Side-chain swaps in a minibinder against bifunctional adenosylcobalamin biosynthesis protein

The target was the bifunctional adenosylcobalamin biosynthesis protein from Chromobacteriaceae.

Target sequence: MTHLITGGARSGKSRHAEHLAIQHGGPVCYIATAEVRDEEFAERVRQHRLQRPAHWQVQEAGRDLAGLILGHDQEDGLLLVDCLGMWLIRFFGPDDSFDEVEFARQRQWLLEAIDAVQGRLLLVTNEIGWGVMPMSRMARLYGDLLGRLNQDVAARCQHVTLVACGLPLSLKGG

Starting minibinder sequence: NIEEEIEEVEAKLKKYFPEIIRLRRRLREIAENGSSPELYAATEAGYKTALRKFREYYKKKEELEALQ

Predicted complex (target, then binder):
């Protein structure tokens, strides 16, 4: 069972996904996609970790998210990927570079992994298309890529939920 | 050396990933078409073998990376 959970910043989307995962009666593996690069970000990661059950397995994803998903997929298990937005960032470099070839390959593999999972897969992503147009070219590229990624993933998932103001709304599959 | 072993394991993962995908699609096709139970069972056995090998190599990759 595959489920995309989307929402804006501070919408409650991660909390909703974690709540669904807590209700799962089998093994849970939390897949963290954010790369910790500074003290401020490290503190946010610590705060999110405090909200999760301590007994969940935790895996940190690199660019190869699809391989990690299939490697840890279990029929009675649940994988919680948090989040696709931070995963996409891993393909951007410090000099405004973007690794288009590798992202295209890893995106296609992710879509195929979503089709292949036997267990439960929850994917958290950001909804950013309703905001003000970004000023920088790279911020616009990121927004375009994330928007397209979200559409591609939503098309493959059995369920899609929007979380706004802490409230879930089913967009697909109920 | 560890780097060379990781490269060999990654090559195996890249081999098995597409095979898992093809076999899962094949299982769906067989089920939808109502084909023989023998064809489904043989395809499923191949799928389970490929998935098991992928997971074994993935675990090996994680173990090797932990040594670095």

All structures and effects on binding were predicted by computation rather than measured.

(1) The first mutant changed binder arginine 24 to lysine, in helix 1. The starting design could not be placed reliably on the target, so the arginine had no assignable partners. The mutant ranked better and became the running best. Lys24 lay against target Asp115 and Ala116. Since both side chains are positive, the slimmer tip of lysine may simply have fitted this helical patch more easily.

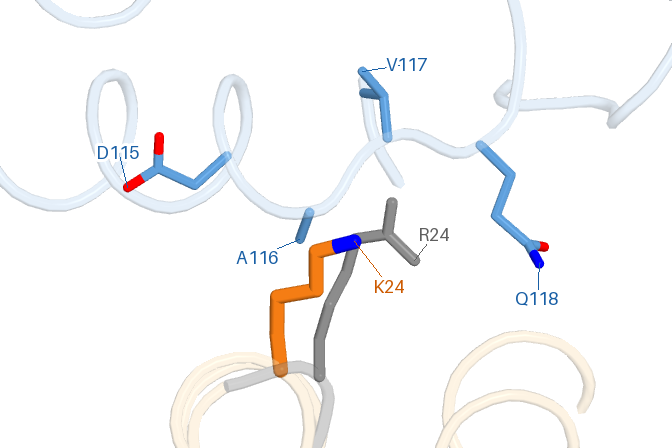
Binder arginine 24 to lysine, with the old side chain in gray, the new one in orange and target Asp115, Ala116, Val117 and Gln118 in blue. Each close-up shows one of several predicted models, with close polar atoms joined by dashes; the discussion ignores those that don't recur across predictions.

(2) In binder helix 2, the next swap was arginine 55 to lysine. Arg55 rested on target Gly71 and hydrogen-bonded to the backbone of target Asp73. Binding was predicted to be weaker than for the running best, and arginine was kept. Lysine made the same contacts, so they did not explain the difference.

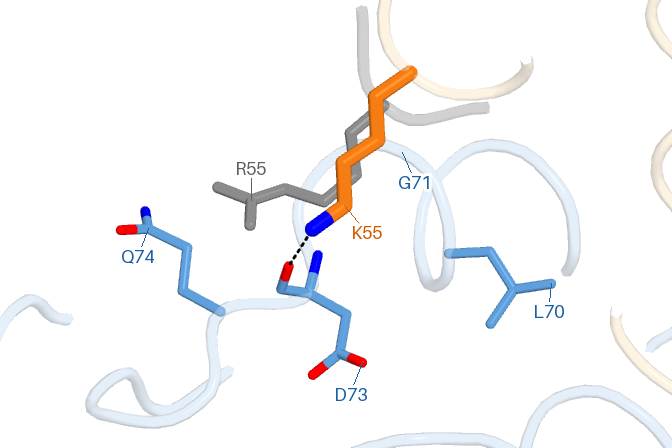
Binder arginine 55 to lysine, beside target Leu70, Gly71, Asp73 and Gln74.

(3) This mutant changed binder phenylalanine 54 to threonine, in helix 2, where the ring covered target Gly67, Leu70 and Gly71. It ranked far worse than the running best. No dependable binding arrangement was found for it. Glycines leave a flat, exposed stretch on a helix, and a small, branched threonine probably could not cover that surface as the ring had.

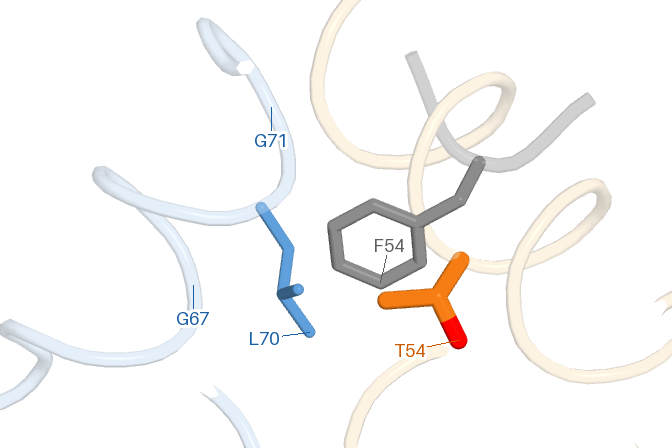
Binder phenylalanine 54 to threonine, with target Gly67, Leu70 and Gly71.

(4) Two swaps were made together in binder helix 1: isoleucine 21 to methionine and arginine 25 to tyrosine. Ile21 touched target Glu112, whereas Arg25 had no consistent partner. The pair ranked far worse and was discarded. The binder's position on the target became uncertain, leaving no contacts to interpret, and the loss could not be assigned to either swap alone.

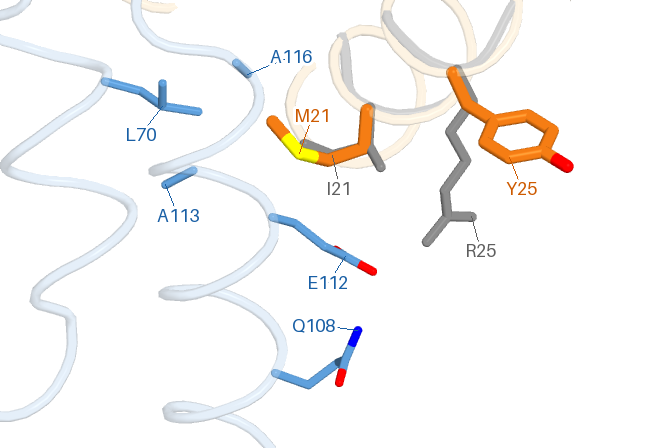
Binder isoleucine 21 to methionine and arginine 25 to tyrosine, overlaid on the earlier design's pose, with target Leu70, Gln108, Glu112, Ala113 and Ala116.

(5) The swap of binder arginine 55 to glutamate reversed the charge of the residue that met target Gly71 and the Asp73 backbone. This mutant was predicted to bind far more weakly than the running best. It could not be positioned with confidence. A likely reason was that glutamate cannot donate hydrogen bonds as arginine does, and it brought negative charge toward a target loop already carrying Asp73 and Glu75.

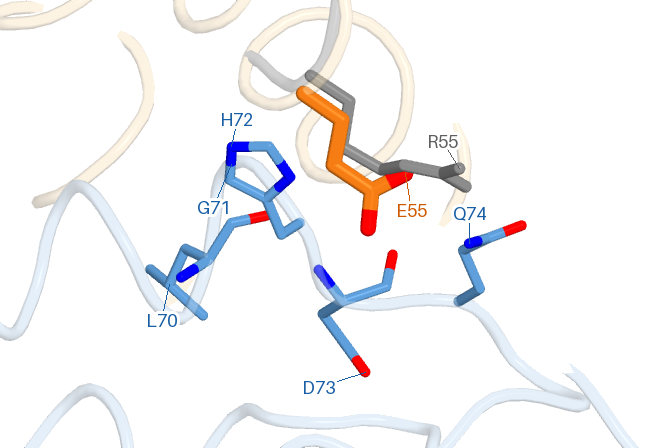
Binder arginine 55 to glutamate, overlaid on the earlier design's pose, with target Leu70, Gly71, His72, Asp73 and Gln74.

(6) The next mutant changed binder arginine 25 to histidine, at a position with no lasting hold on the target. It ranked worse, leaving the running best in place. His25 also found no regular partner, while binder Tyr47, on the other helix, lost contact with target Gln118. The effect may therefore have been indirect, through a shift in how the binder sat.

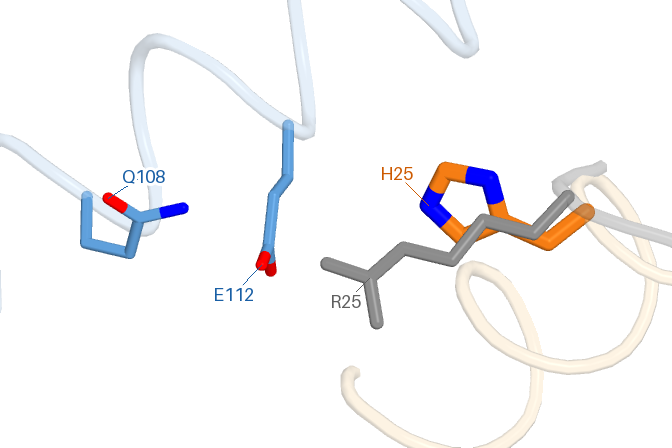
Binder arginine 25 to histidine, near target Gln108 and Glu112.

(7) Farther along binder helix 1, the swap of glutamate 32 to alanine removed a charged side chain that made no sustained contact with the target. The ranking was essentially unchanged, and the swap was not carried forward. Ala32 also stayed clear of the target, suggesting that this position contributed little to the interface.

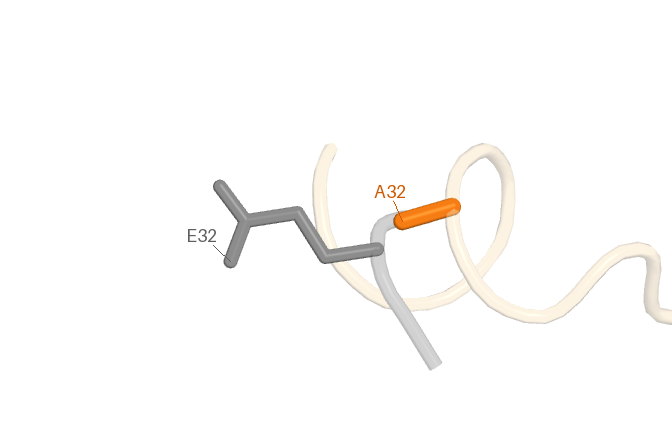
Binder glutamate 32 to alanine, with no target residue near enough to be drawn.

(8) In binder helix 2, the swap of leucine 51 to histidine replaced a side chain that leaned on target Gln118. The mutant was predicted to bind far more tightly and became the running best. His51 still touched Gln118 and also reached target Asp73, forming a hydrogen bond with it, while binder Arg55 gained a hydrogen bond to target Gln74. These polar loop residues probably suited a ring that could both fill space and hydrogen-bond better than they suited leucine.

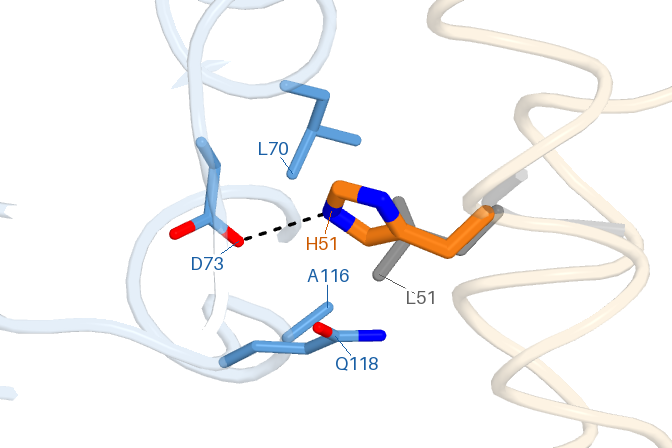
Binder leucine 51 to histidine, among target Leu70, Asp73, Ala116 and Gln118.

(9) This mutant combined phenylalanine 54 to tyrosine with tyrosine 58 to asparagine, a turn apart on binder helix 2. Phe54 covered target Gly67, Leu70 and Gly71, and Tyr58 spanned target Gly67, Leu68, Gly71 and His72. The combination ranked far worse than the running best. Tyr54 preserved the phenylalanine's contacts, but Asn58 reached only Gly71. This pointed to the missing ring at position 58, although a cost from the new hydroxyl at position 54 could not be excluded.

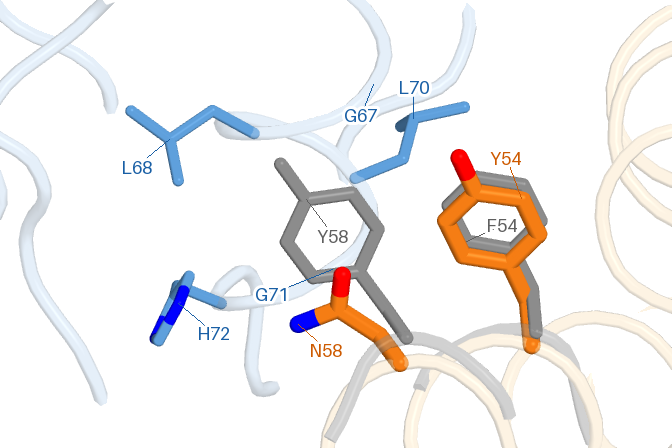
Binder phenylalanine 54 to tyrosine and tyrosine 58 to asparagine, with target Gly67, Leu68, Leu70, Gly71 and His72.

(10) The next swap was binder arginine 55 to histidine. In the running best, Arg55 lay along target Gly71 and Gln74 and hydrogen-bonded to Gln74 and the Asp73 backbone. Predicted binding was much weaker. His55 only grazed target Gly71, His72 and Asp73, and the hydrogen bonds were gone. Shorter and mostly uncharged, histidine seemed unable to engage the loop from this position.

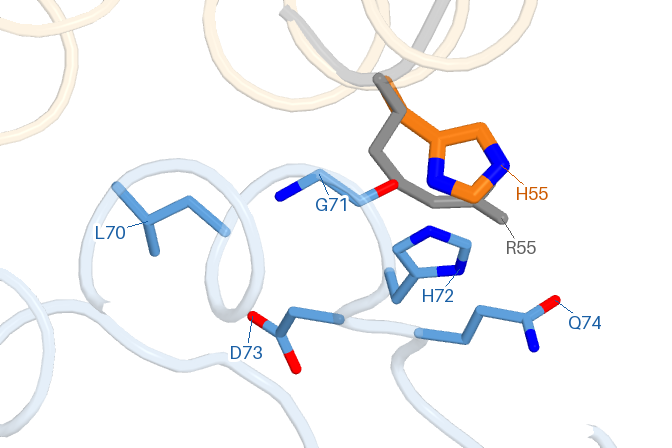
Binder arginine 55 to histidine, beside target Leu70, Gly71, His72, Asp73 and Gln74.

(11) Near the start of binder helix 1, the swap of glutamate 4 to aspartate shortened a residue with no regular target partner. The mutant ranked about level with the running best and was not adopted. Asp4 likewise made no stable contact, and a swap that kept the charge so far from the interface presumably disturbed little.

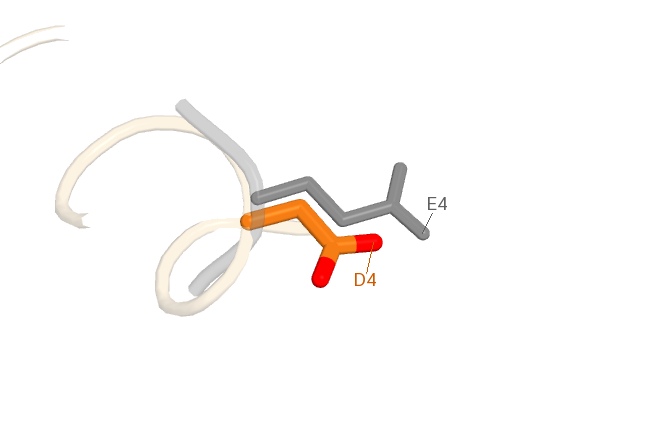
Binder glutamate 4 to aspartate, with no target residue within drawing distance.

(12) Both binder helices were altered by pairing arginine 25 to lysine with tyrosine 47 to phenylalanine. Arg25 had no persistent contact, while Tyr47 touched target Gln118 and hydrogen-bonded to the backbone of target Ala116. The mutant ranked better, and both swaps entered the running best. Lys25 brushed target Glu112, and Phe47 stayed against Gln118 without the hydrogen bond. Binder Lys24 renewed its contact with target Asp115, and binder His51 exchanged its hydrogen bond to target Asp73 for one to the backbone of target Leu70. The binder may have settled into a better fit, but neither swap was tested alone.

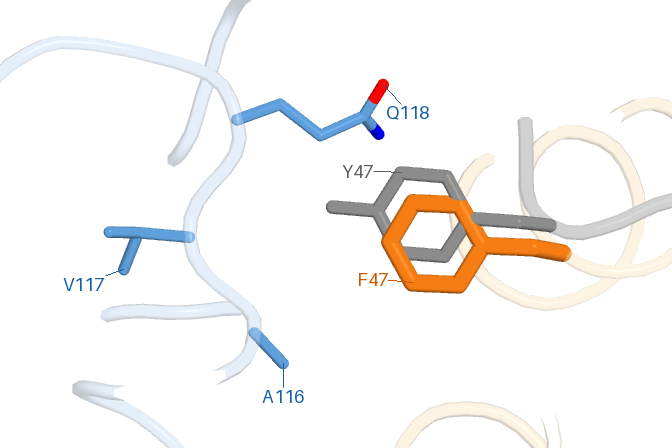
Binder tyrosine 47 to phenylalanine, with target Ala116, Val117 and Gln118.

(13) This mutant changed binder histidine 51 to glutamate. His51 sat against target Asp73 and Gln118, hydrogen-bonding to Gln118 and to the backbone of target Leu70. The swap ranked far worse than the running best. Glu51 still touched Gln118 but lacked the hydrogen bonds and placed its negative charge close to Asp73. Repulsion and the loss of a hydrogen-bond donor probably both contributed.

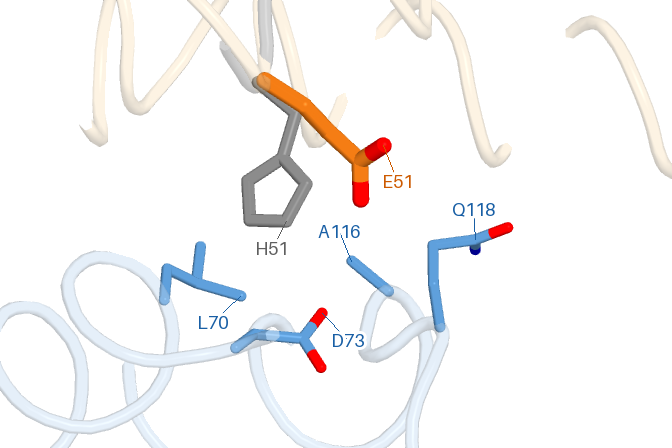
Binder histidine 51 to glutamate, among target Leu70, Asp73, Ala116 and Gln118.

(14) In binder helix 2, arginine 55 to leucine was combined with glutamate 62 to leucine. Arg55 engaged target Gly71, Asp73 and Gln74, and Glu62 hydrogen-bonded to target His72. The mutant was predicted to bind far more weakly and was set aside. Leu55 retained only Gly71, and Leu62 scarcely reached His72. Binder Ile20 lost contact with target Leu70, binder Lys48 lost its salt bridge to target Glu75, and binder His51 bonded to Asp73 in place of the Leu70 backbone. Nonpolar side chains appeared ill suited to this polar edge, though the cost of each swap was unresolved.

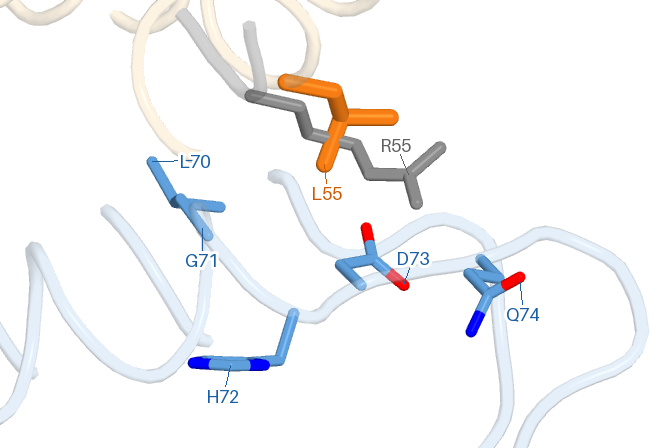
Binder arginine 55 to leucine, beside target Leu70, Gly71, His72, Asp73 and Gln74.

(15) The swap of binder phenylalanine 47 to aspartate replaced the ring resting on target Gln118. Compared with the running best, it ranked worse. Asp47 made only marginal contact with Gln118. Binder His51 gained a hydrogen bond to the backbone of target Ala116, but lost those to target Leu70 and Gln118, along with its contact with target Asp73. A bulky ring at position 47 may have helped to hold the neighboring histidine in place.

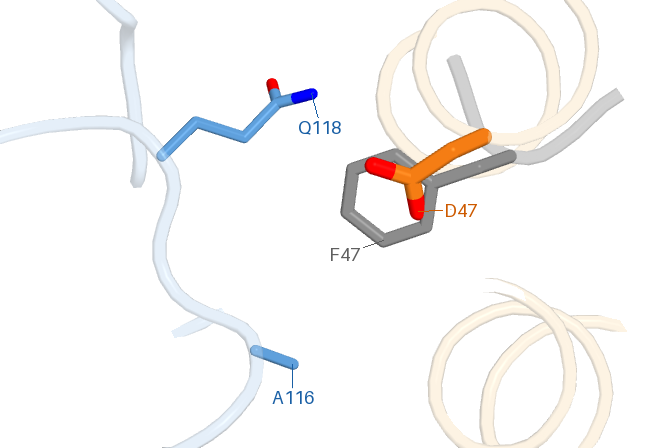
Binder phenylalanine 47 to aspartate, with target Ala116 and Gln118.

(16) The next mutant changed binder phenylalanine 54 to methionine, over target Gly67, Leu70 and Gly71. Weaker binding was predicted, and phenylalanine stayed. Met54 reached Gly67 and Leu70 but not Gly71, which binder Arg55 also ceased to touch. Binder His51 traded its bond to the Leu70 backbone for bonds to target Asp73 and the Ala116 backbone. A flexible hydrophobic chain was apparently only a partial substitute for the flat ring.

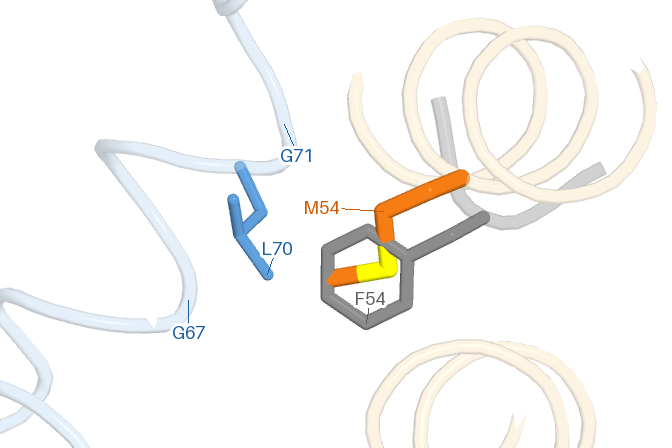
Binder phenylalanine 54 to methionine, with target Gly67, Leu70 and Gly71.

(17) Two binder swaps came together, arginine 28 to serine and phenylalanine 54 to serine. Arg28, in helix 1, formed a salt bridge with target Asp115, and Phe54 lay across target Gly67, Leu70 and Gly71. The mutant ranked far worse than the running best. Ser28 had no dependable partner, and Ser54 merely skimmed Leu70 and Gly71. Binder Pro18 newly met target Trp109, and binder His51 moved its hydrogen bond from Leu70 to target Asp73. Earlier mutants suggested that losing the ring was costly, but the salt bridge's share remained unknown.

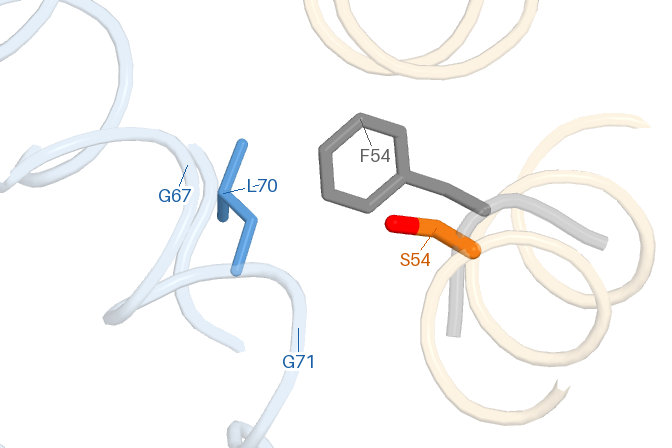
Binder phenylalanine 54 to serine, with target Gly67, Leu70 and Gly71.

(18) This mutant paired tyrosine 58 to glutamine with glutamate 62 to glutamine in binder helix 2. Tyr58 covered target Gly67, Leu68, Gly71 and His72, and Glu62 hydrogen-bonded to His72. It was predicted to bind much more weakly than the running best. Gln58 touched only Gly71, whereas Gln62 kept the bond to His72 and added one to target Gln59. The lost aromatic surface was the likelier cause, although the swaps were not separated.

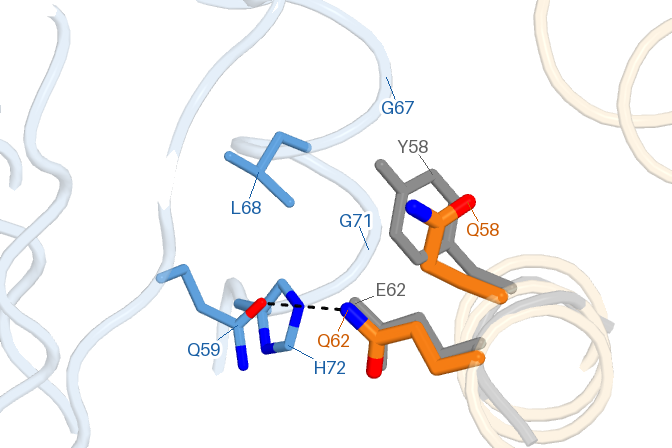
Binder tyrosine 58 to glutamine and glutamate 62 to glutamine, with target Gln59, Gly67, Leu68, Gly71 and His72.

The best design overall was mutant 12, which carried arginine 24 to lysine, arginine 25 to lysine, tyrosine 47 to phenylalanine and leucine 51 to histidine. It ranked far better than the starting design, and its interface was predicted with confidence.

Final minibinder sequence: NIEEEIEEVEAKLKKYFPEIIRLKKRLREIAENGSSPELYAATEAGFKTAHRKFREYYKKKEELEALQ

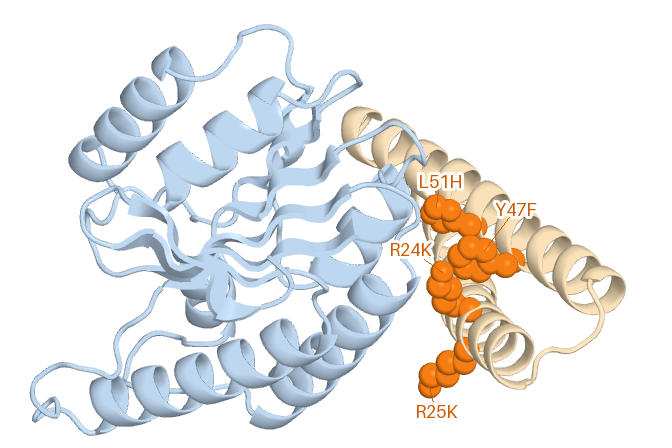
The whole final complex, with the target in pale blue, the binder in pale orange and the side chains that differ from the start as orange spheres.

The predictions favored a binder whose second helix laid aromatic rings across the target helix from Gly67 to His72 and offered hydrogen bonds to the adjoining loops. Phenylalanine was preferred at binder position 54, and tyrosine appeared important at 58, although it was only replaced in double mutants. Histidine at binder position 51, between target Asp73 and Gln118, gave the clearest gain. Arginine at 55 outranked every replacement, probably because it combined reach, positive charge and hydrogen-bond donors. An aromatic ring suited position 47, where the hydroxyl appeared dispensable.

In the favored design, binder helix 1 added hydrophobic contacts from Phe17 to target Ala66, Leu70 and Trp109, from Ile20 to target Leu70, and from Ile21 to target Glu112. Binder Lys24 and Arg28 supplied positive side chains beside target Asp115, while on helix 2, Lys48 paired with target Glu75 and Glu62 with target His72. Of these supporting positions, only 24 was tested alone, with lysine preferred over arginine. Swaps at the outlying binder positions 4 and 32 made little difference. The predictions disfavored acidic side chains at binder positions 47, 51 and 55, histidine at 25, and smaller polar residues in place of the rings at 54 and 58.